Fitting a nanobody to a DPANN nucleotidyltransferase domain

The starting design is a 113-residue nanobody that lays its three CDR loops and part of its framework against a mostly helical surface. Its target is a nucleotidyltransferase domain-containing protein from the DPANN group. Every structure here is a computed model of the pair, and every binding outcome is a prediction drawn from such models.

Target sequence: MNLDRNVDRLVNQLKRDKSVLAVYLFGSHGTRRETPLSDVDICVFTKTTTKSDILNIKSFGSDKFDISLFDTLPIYLKSEVFKGKPLFVRDRYFIAEKFAQSFRQYQDFKKYERGFWDAARKKALA

Starting nanobody: DVQLVESGGGLVQPGGSLRLSCAASESFFEIDFMAWYRQGPGEQRELVAVIWLYGGTLYADSVKGRFTISRDNAKNMVYLLMSNLRPEDTAVYYCNRILAEPWGQGTQVTVSS

Structure prediction before any mutation:
């Protein structure tokens, strides 16, 4: 399929950059992300996320590919990346540590979110 | 969505062993990361071990050298072999994909001195 060949080409370009530790395909197309030009979401993991890293990695994007660096994503999109498909993985220990770190962040977010809604619901019932 | 059922918990003495099982309702051989978590009384759920599709594992420091995670993609099973159990390992243990909801019922492990 033409899309699969384009994905393979993109991954081969990205992995030439030794700072790229993994590339994931993820299924956030059903979200309300208003990117009318792309329905293929690509997440790139790098060791650091400097402004230079972001500019370099995003330069591989196109009308078909929406490229994001993992550390720049909101926590709910990070969860979609982990459910996605690995296209290239150079350092799985680094990626697993990102999972552990994201889980703690996600759990903290859900704890505060729940407390907020519980308090709001109690006031509404009063 | 993949339904996961945890089993294999029970009451053991300190130093004992248990093997937990996680059965999936459908194939998960394309799912890269599977994990075991645990939650003690009044505690937040914590990550215990991670295994990824083609090998490789990560363990919480508290269980390194004592616990072994494994997976059988053909049987849609994930396992946690727990050895040299301590009272502080007492918790409800859950299996899930990373950052996924909802959670299953879990399986209770109780290490009693």

Numbering runs sequentially along each chain, without an antibody scheme. In CDR1, Asp32 forms a salt bridge with target Arg92, and Phe33 rests on target Ile95, Ala96 and Phe99. Trp52 and Leu58 of CDR2 meet the target around Ala96, while Ile98 and Leu99 of CDR3 cover an aromatic patch made of target Phe82, Phe99, Phe103 and Tyr106. Framework residues Tyr37 and Trp103 also lean on target Phe103. Each mutant is compared with its parent, the best design so far.

The first mutant, W52S, I98L and L99G, ranks worse than the parent. It removes the indole lying on target Arg92, Tyr93 and Ala96 and alters both CDR3 contacts with target Phe82. Losing so much nonpolar surface without replacement may be the cost, but the mutant has no reliable pose to confirm it.

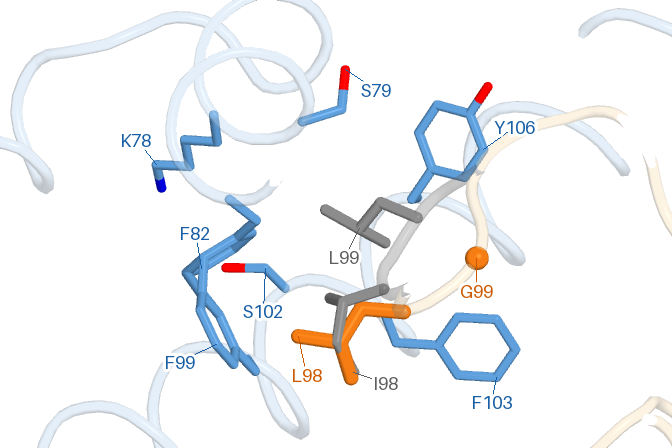
L99G and I98L overlaid on the parent pose, with old side chains gray, new ones orange and target residues, including Phe82 and Phe103, blue. Dashes in these pictures mark polar contacts in a single prediction; the text goes by what most predictions agree on, which may be fewer bonds.

R97S, I98G, L99K and E101I together give a predicted loss. The parent's Arg97 and Glu101 only graze the target, whereas Ile98 and Leu99 sit on its aromatic patch. A charged lysine may suit those rings poorly, though the new contacts are uncertain.

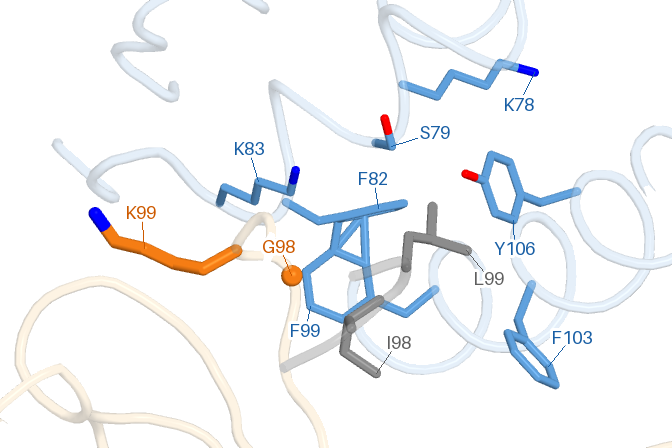
L99K and I98G on the parent pose, beside target Phe82, Phe99 and Tyr106.

With L58F, L99G and A100P, computed binding goes down. A ring replaces the leucine on target Ala96 and Glu97, and CDR3 trades its large Leu99 side chain for a glycine next to a proline. That pair could reshape the loop, but the model cannot place this mutant with confidence.

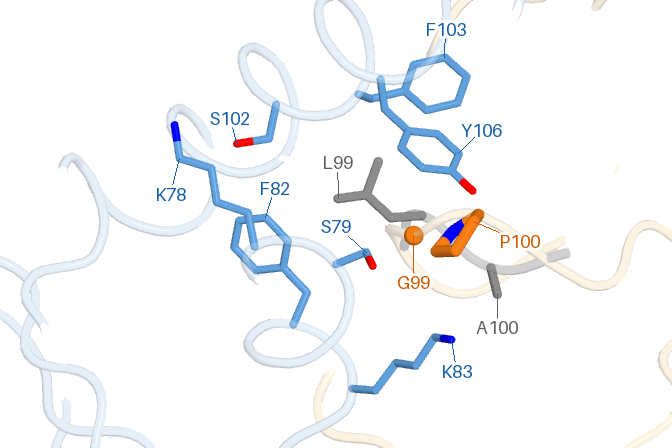
L99G and A100P on the parent pose, near target Phe82, Lys83 and Tyr106.

The calculation disfavors D32V, F33I, L58Q and E101Y. Valine can reproduce neither Asp32's salt bridge nor its hydrogen bond to target Tyr24, and two nonpolar contacts with target Ala96 change as well. With no dependable pose, the loss cannot be assigned to one edit.

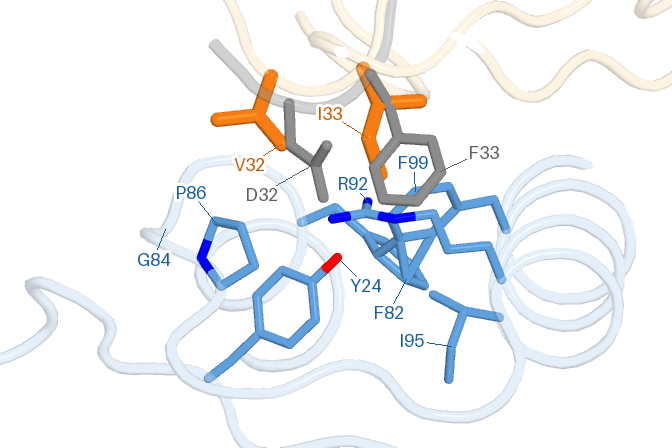
F33I and D32V on the parent pose, with target Tyr24, Arg92 and Phe99.

E30F, F33R and W52S make the modelled interaction weaker. Binder Glu30 has no steady contact to lose, but Phe33 and Trp52 both lie on the target helix around Ala96. The new arrangement is unresolved, although arginine seems a poor partner for target Ile95 and Phe99.

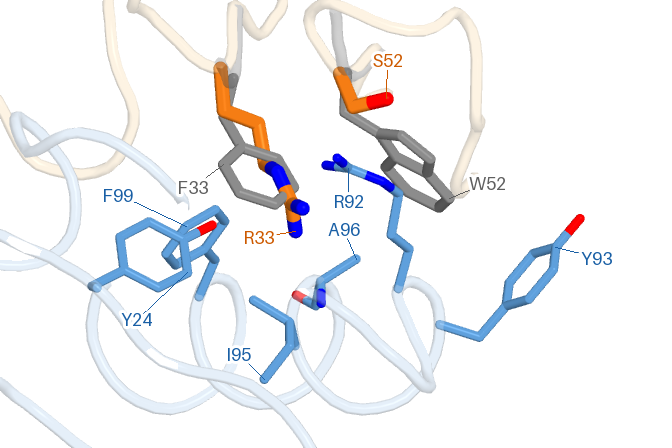
F33R and W52S on the parent pose, against target Arg92, Ile95 and Phe99.

Combining D32Q, T57I, R97A and I98A brings a predicted loss. Glutamine drops the charge that pairs with target Arg92, and Ala98 offers less surface to target Phe82 and Phe99. The other edits change marginal contacts, and no clear pose emerges to separate their effects.

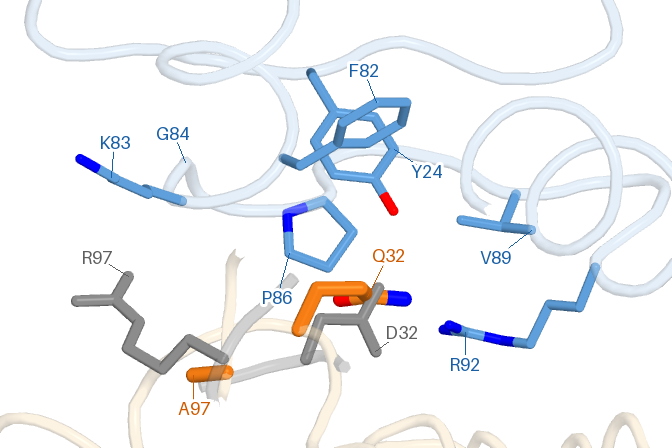
D32Q and R97A on the parent pose, near target Tyr24, Lys83 and Arg92.

The mutant carrying I98L, L99G and A100R ranks worse. It reworks both CDR3 residues on the aromatic patch and adds a long side chain where Ala100 brushes target Lys83. Its placement is too uncertain for contacts to explain the result.

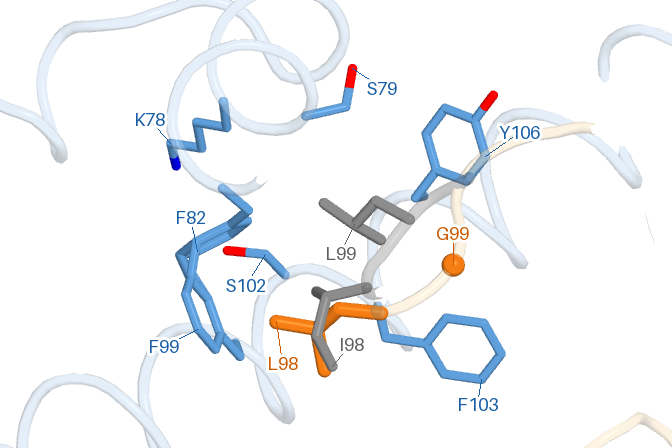
L99G and I98L on the parent pose, facing target Phe82, Phe99 and Phe103.

Y54D, L58V, I98A and L99G produce a predicted gain, and all four pass into the new parent. Where Tyr54 hardly reached target Arg92, Asp54 forms a salt bridge with it. The pose shifts, putting Val58 on target Arg92, Tyr93 and Ala96 and Ala98 on target Phe82 and Lys83, while Gly99 gives up most of leucine's contacts.

Elsewhere, binder Asp32 loses its salt bridge and Phe33 leaves target Ile95 and Ala96. In the framework, Tyr37 gains target Phe99 and Gln44 hydrogen bonds to target Asp108. L99G and I98A have both appeared in losing mutants, so their value may depend on their company, perhaps on this new way of holding target Arg92.

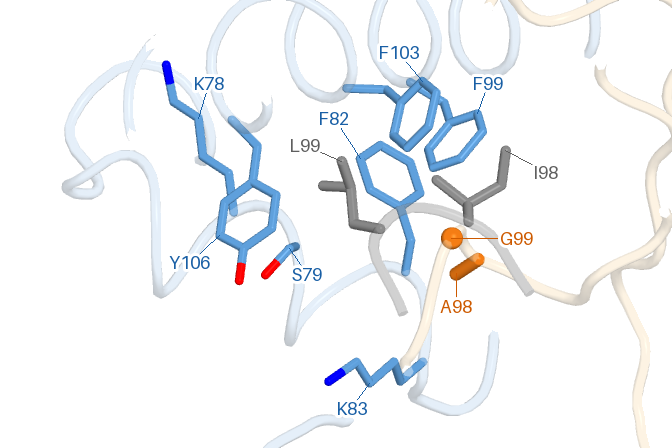
L99G and I98A beside target Phe82, Lys83, Phe99 and Phe103.

D54E, T57S and V58A lower computed binding. Glutamate keeps the charge facing target Arg92 but lengthens its reach, and alanine trims the contact with target Tyr93 and Ala96. These conservative changes may spoil the local fit, though there is no trustworthy pose to check.

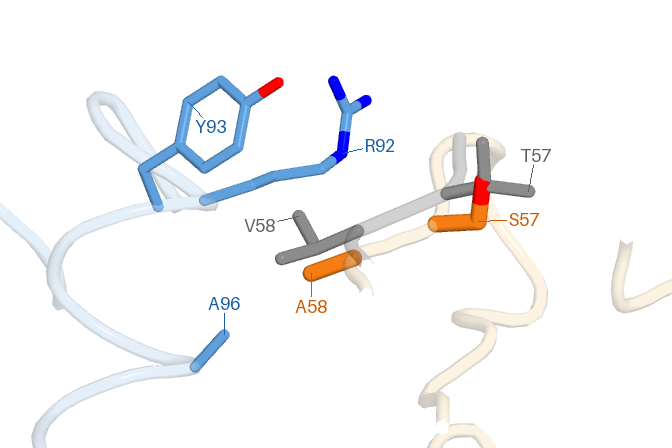
V58A and T57S with target Arg92, Tyr93 and Ala96.

For G56T, V58F and A98L, the predicted loss is large. All three add bulk, two near target Arg92 and one against target Phe82 and Lys83. Crowding is plausible, but the model settles on no convincing arrangement.

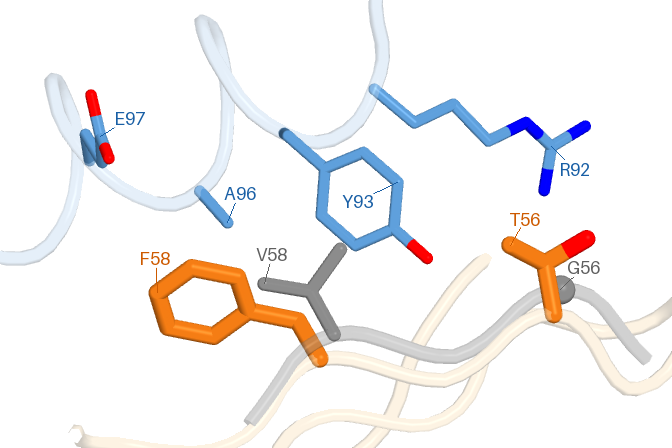
V58F and G56T near target Arg92, Tyr93, Ala96 and Glu97.

I31F, W52A and A98L rank far worse than the parent. Binder Ile31 has no lasting contact, Trp52 rests on target Arg92, and Ala98 meets target Phe82. Leucine at binder position 98 again accompanies a loss, but without a firm pose its share is unknown.

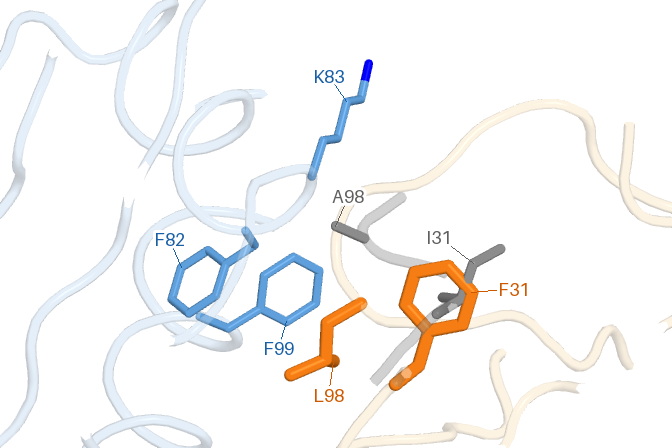
A98L and I31F with target Phe82, Lys83 and Phe99.

The modelled interaction gets much weaker with D32E, G56A, A98D and G99E. Two acids replace the small CDR3 residues beside target Phe82, Phe99 and Phe103. Their contacts are undetermined, but taking carboxylates out of water to face these rings would probably be costly.

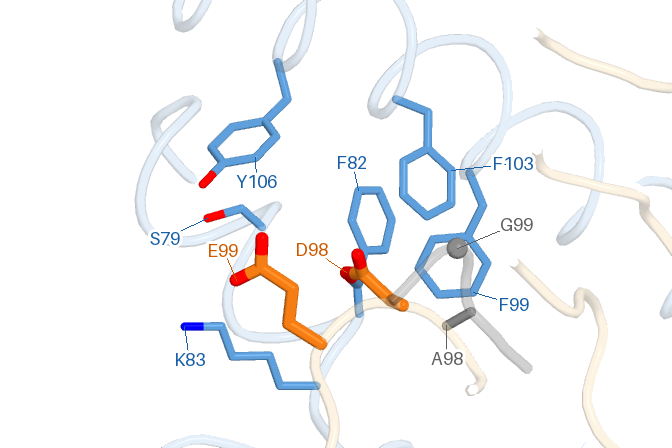
A98D and G99E among target Phe82, Lys83, Phe99 and Phe103.

D32S, W52R and D54E are strongly disfavored by the calculation. In the parent, Asp32 touches target Pro86, while Trp52 and Asp54 both engage target Arg92. A second arginine there could repel it just as the salt bridge is altered, although no reliable pose shows this.

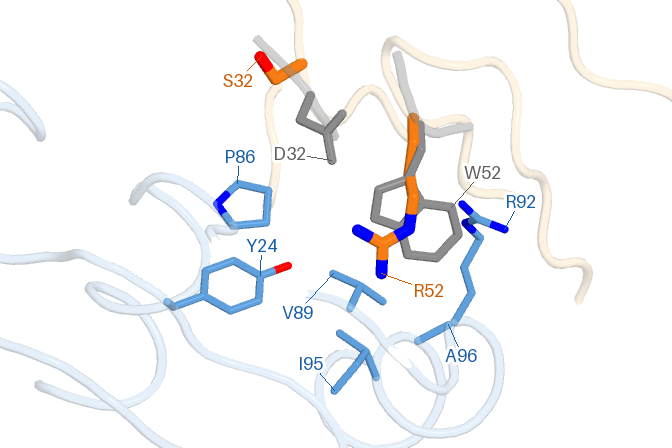
W52R and D32S on the parent pose, near target Tyr24, Pro86 and Arg92.

With G56E, V58M and A100Y, computed binding falls sharply. Larger side chains replace two glancing contacts, with target Arg92 and Lys83, and flexible methionine replaces the compact valine on target Tyr93 and Ala96. The mutant cannot be placed securely, so the cause stays open.

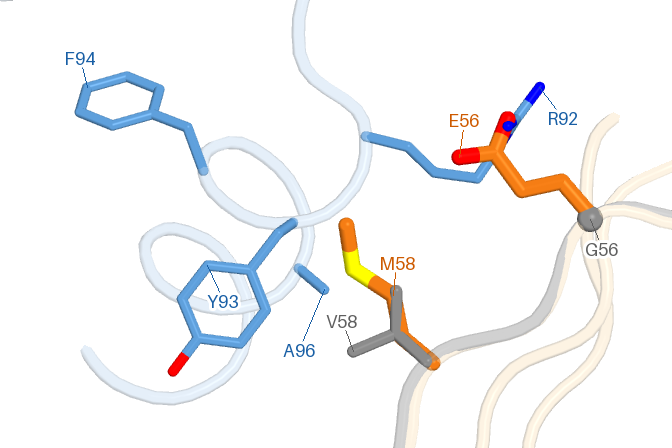
V58M and G56E on the parent pose, beside target Arg92, Tyr93 and Ala96.

F33V, D54Y and V58F give a large predicted loss. They shrink the side chain on target Phe99, remove the acid paired with target Arg92 and put a ring beside target Tyr93. The missing salt bridge is a likely contributor, though the new geometry is uncertain.

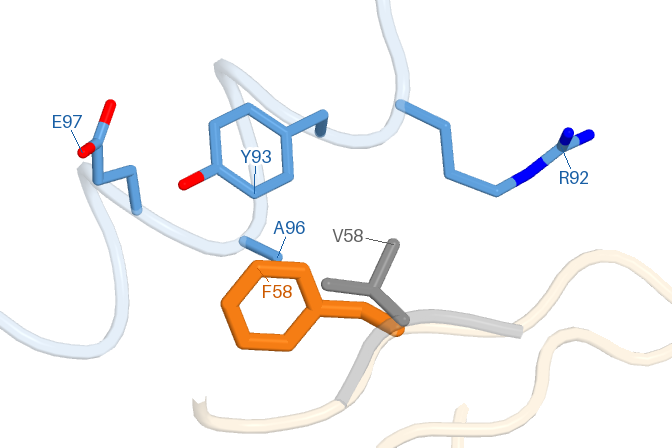
V58F on the parent pose, with target Arg92, Tyr93, Ala96 and Glu97.

D32F, F33L and A100R make the modelled interaction stronger and are carried forward. Asp32, already without its salt bridge, touched only target Pro86, whereas Phe32 spreads over target Gly84, Lys85 and Pro86. Leu33 keeps target Phe99 and adds Phe82. Arg100 reaches much farther than alanine, hydrogen bonding to target Ser79 and the backbone of Tyr76 and lying against Tyr106.

Binder Val50 also picks up target Phe99 as Tyr37 lets it go, and Ala98 loses target Phe82. Broader packing and new hydrogen bonds could both contribute, so no single edit earns the credit.

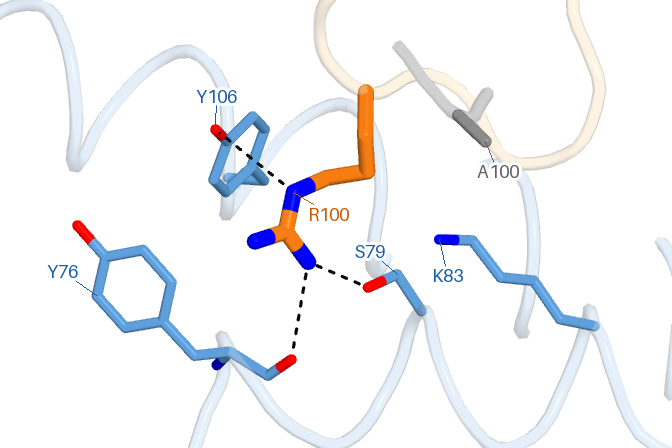
A100R with target Tyr76, Ser79, Lys83 and Tyr106.

The mutant with F32H, G56I, G99A and R100A ranks far worse. His32 keeps target Lys85 and Pro86 but loses Gly84, and Ala100 gives up arginine's hydrogen bonds. Binder Arg97 also comes off target Lys83. Ile56, Ala99 and Ala98 gain contacts with target Arg92, Phe103 and Phe82 respectively, but these apparently fail to compensate.

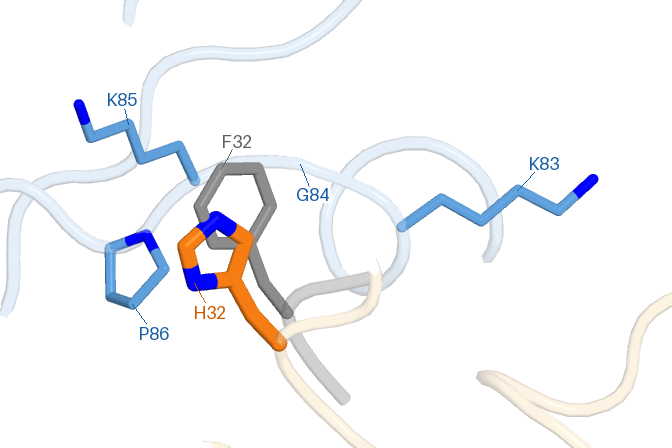
F32H beside target Lys83, Gly84, Lys85 and Pro86.

F28I, W52T and G56V raise computed binding, and this mutant becomes the parent. Binder position 28 has no steady contact before or after. Thr52 only skims target Arg92 and Ala96, surrendering tryptophan's packing there and its hydrogen bond to target Tyr24. Val56, however, lies on target Arg92 and Tyr93, where glycine offered almost nothing.

The pose shifts, moving binder Phe32 from target Gly84 and Lys85 onto Val89, Arg92 and Ile95, while framework Arg45 leaves target Phe103. One reading is that removing the indole makes room for Phe32 in a more hydrophobic spot.

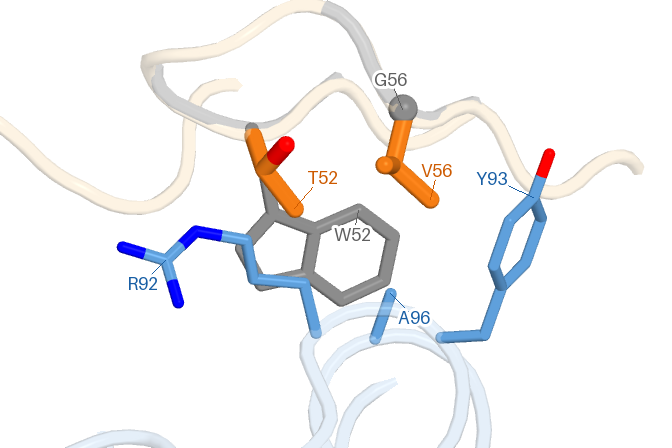
W52T and G56V near target Arg92, Tyr93 and Ala96, with the old binder laid onto the new pose.

T52S, G99E and R100H result in a predicted loss. In the shifted parent, Arg100 lies on target Lys83 and hydrogen bonds to its backbone. His100 keeps the packing but loses the bond, and Ser52 has no steady contact. Glu99 now rests on target Lys83 and Leu33 gains target Ala96, seemingly too little in return.

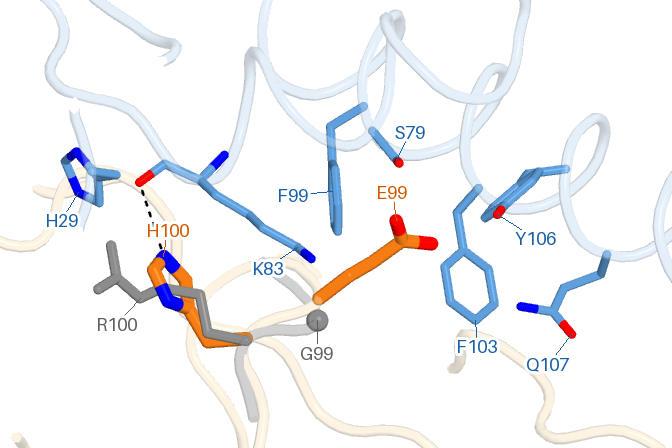
R100H and G99E with target Ser79, Lys83, Phe103 and Tyr106.

The best design overall therefore carries F28I, D32F, F33L, W52T, Y54D, G56V, L58V, I98A, L99G and A100R. It ranks far better than the start, and its predicted interface is moderately confident.

Final nanobody: DVQLVESGGGLVQPGGSLRLSCAASESIFEIFLMAWYRQGPGEQRELVAVITLDGVTVYADSVKGRFTISRDNAKNMVYLLMSNLRPEDTAVYYCNRAGREPWGQGTQVTVSS

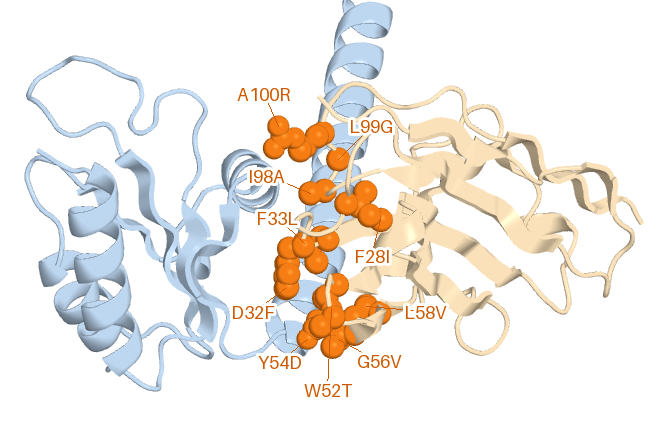
The final complex, with the target pale blue, the binder pale orange and side chains that differ from the start as orange spheres.

The predictions favor a binder that surrounds target Arg92, with aspartate at position 54 for its charge and nonpolar Phe32 and Val56 along its side chain. Phe32 also covers target Pro86, Val89 and Ile95. Along the helix, they favor aliphatic side chains: a compact Val58 on target Ala96 and Glu97, and Leu33, Leu47 and Val50 around target Phe99. The framework extends this surface, with Tyr37 on target Phe103 and Gln44 hydrogen bonding to target Gln107. In CDR3, the favored combination is small Ala98 and Gly99 followed by Arg100, whose long side chain can reach the target's backbone.

The calculations disfavor mutants with arginine at binder position 33 or 52, phenylalanine at 58, leucine at 98, charges at 98 or 99, or a replacement for Asp54 or Arg100. Because every edit arrives with others, these are preferences among combinations, and each is worth checking again whenever the pose moves.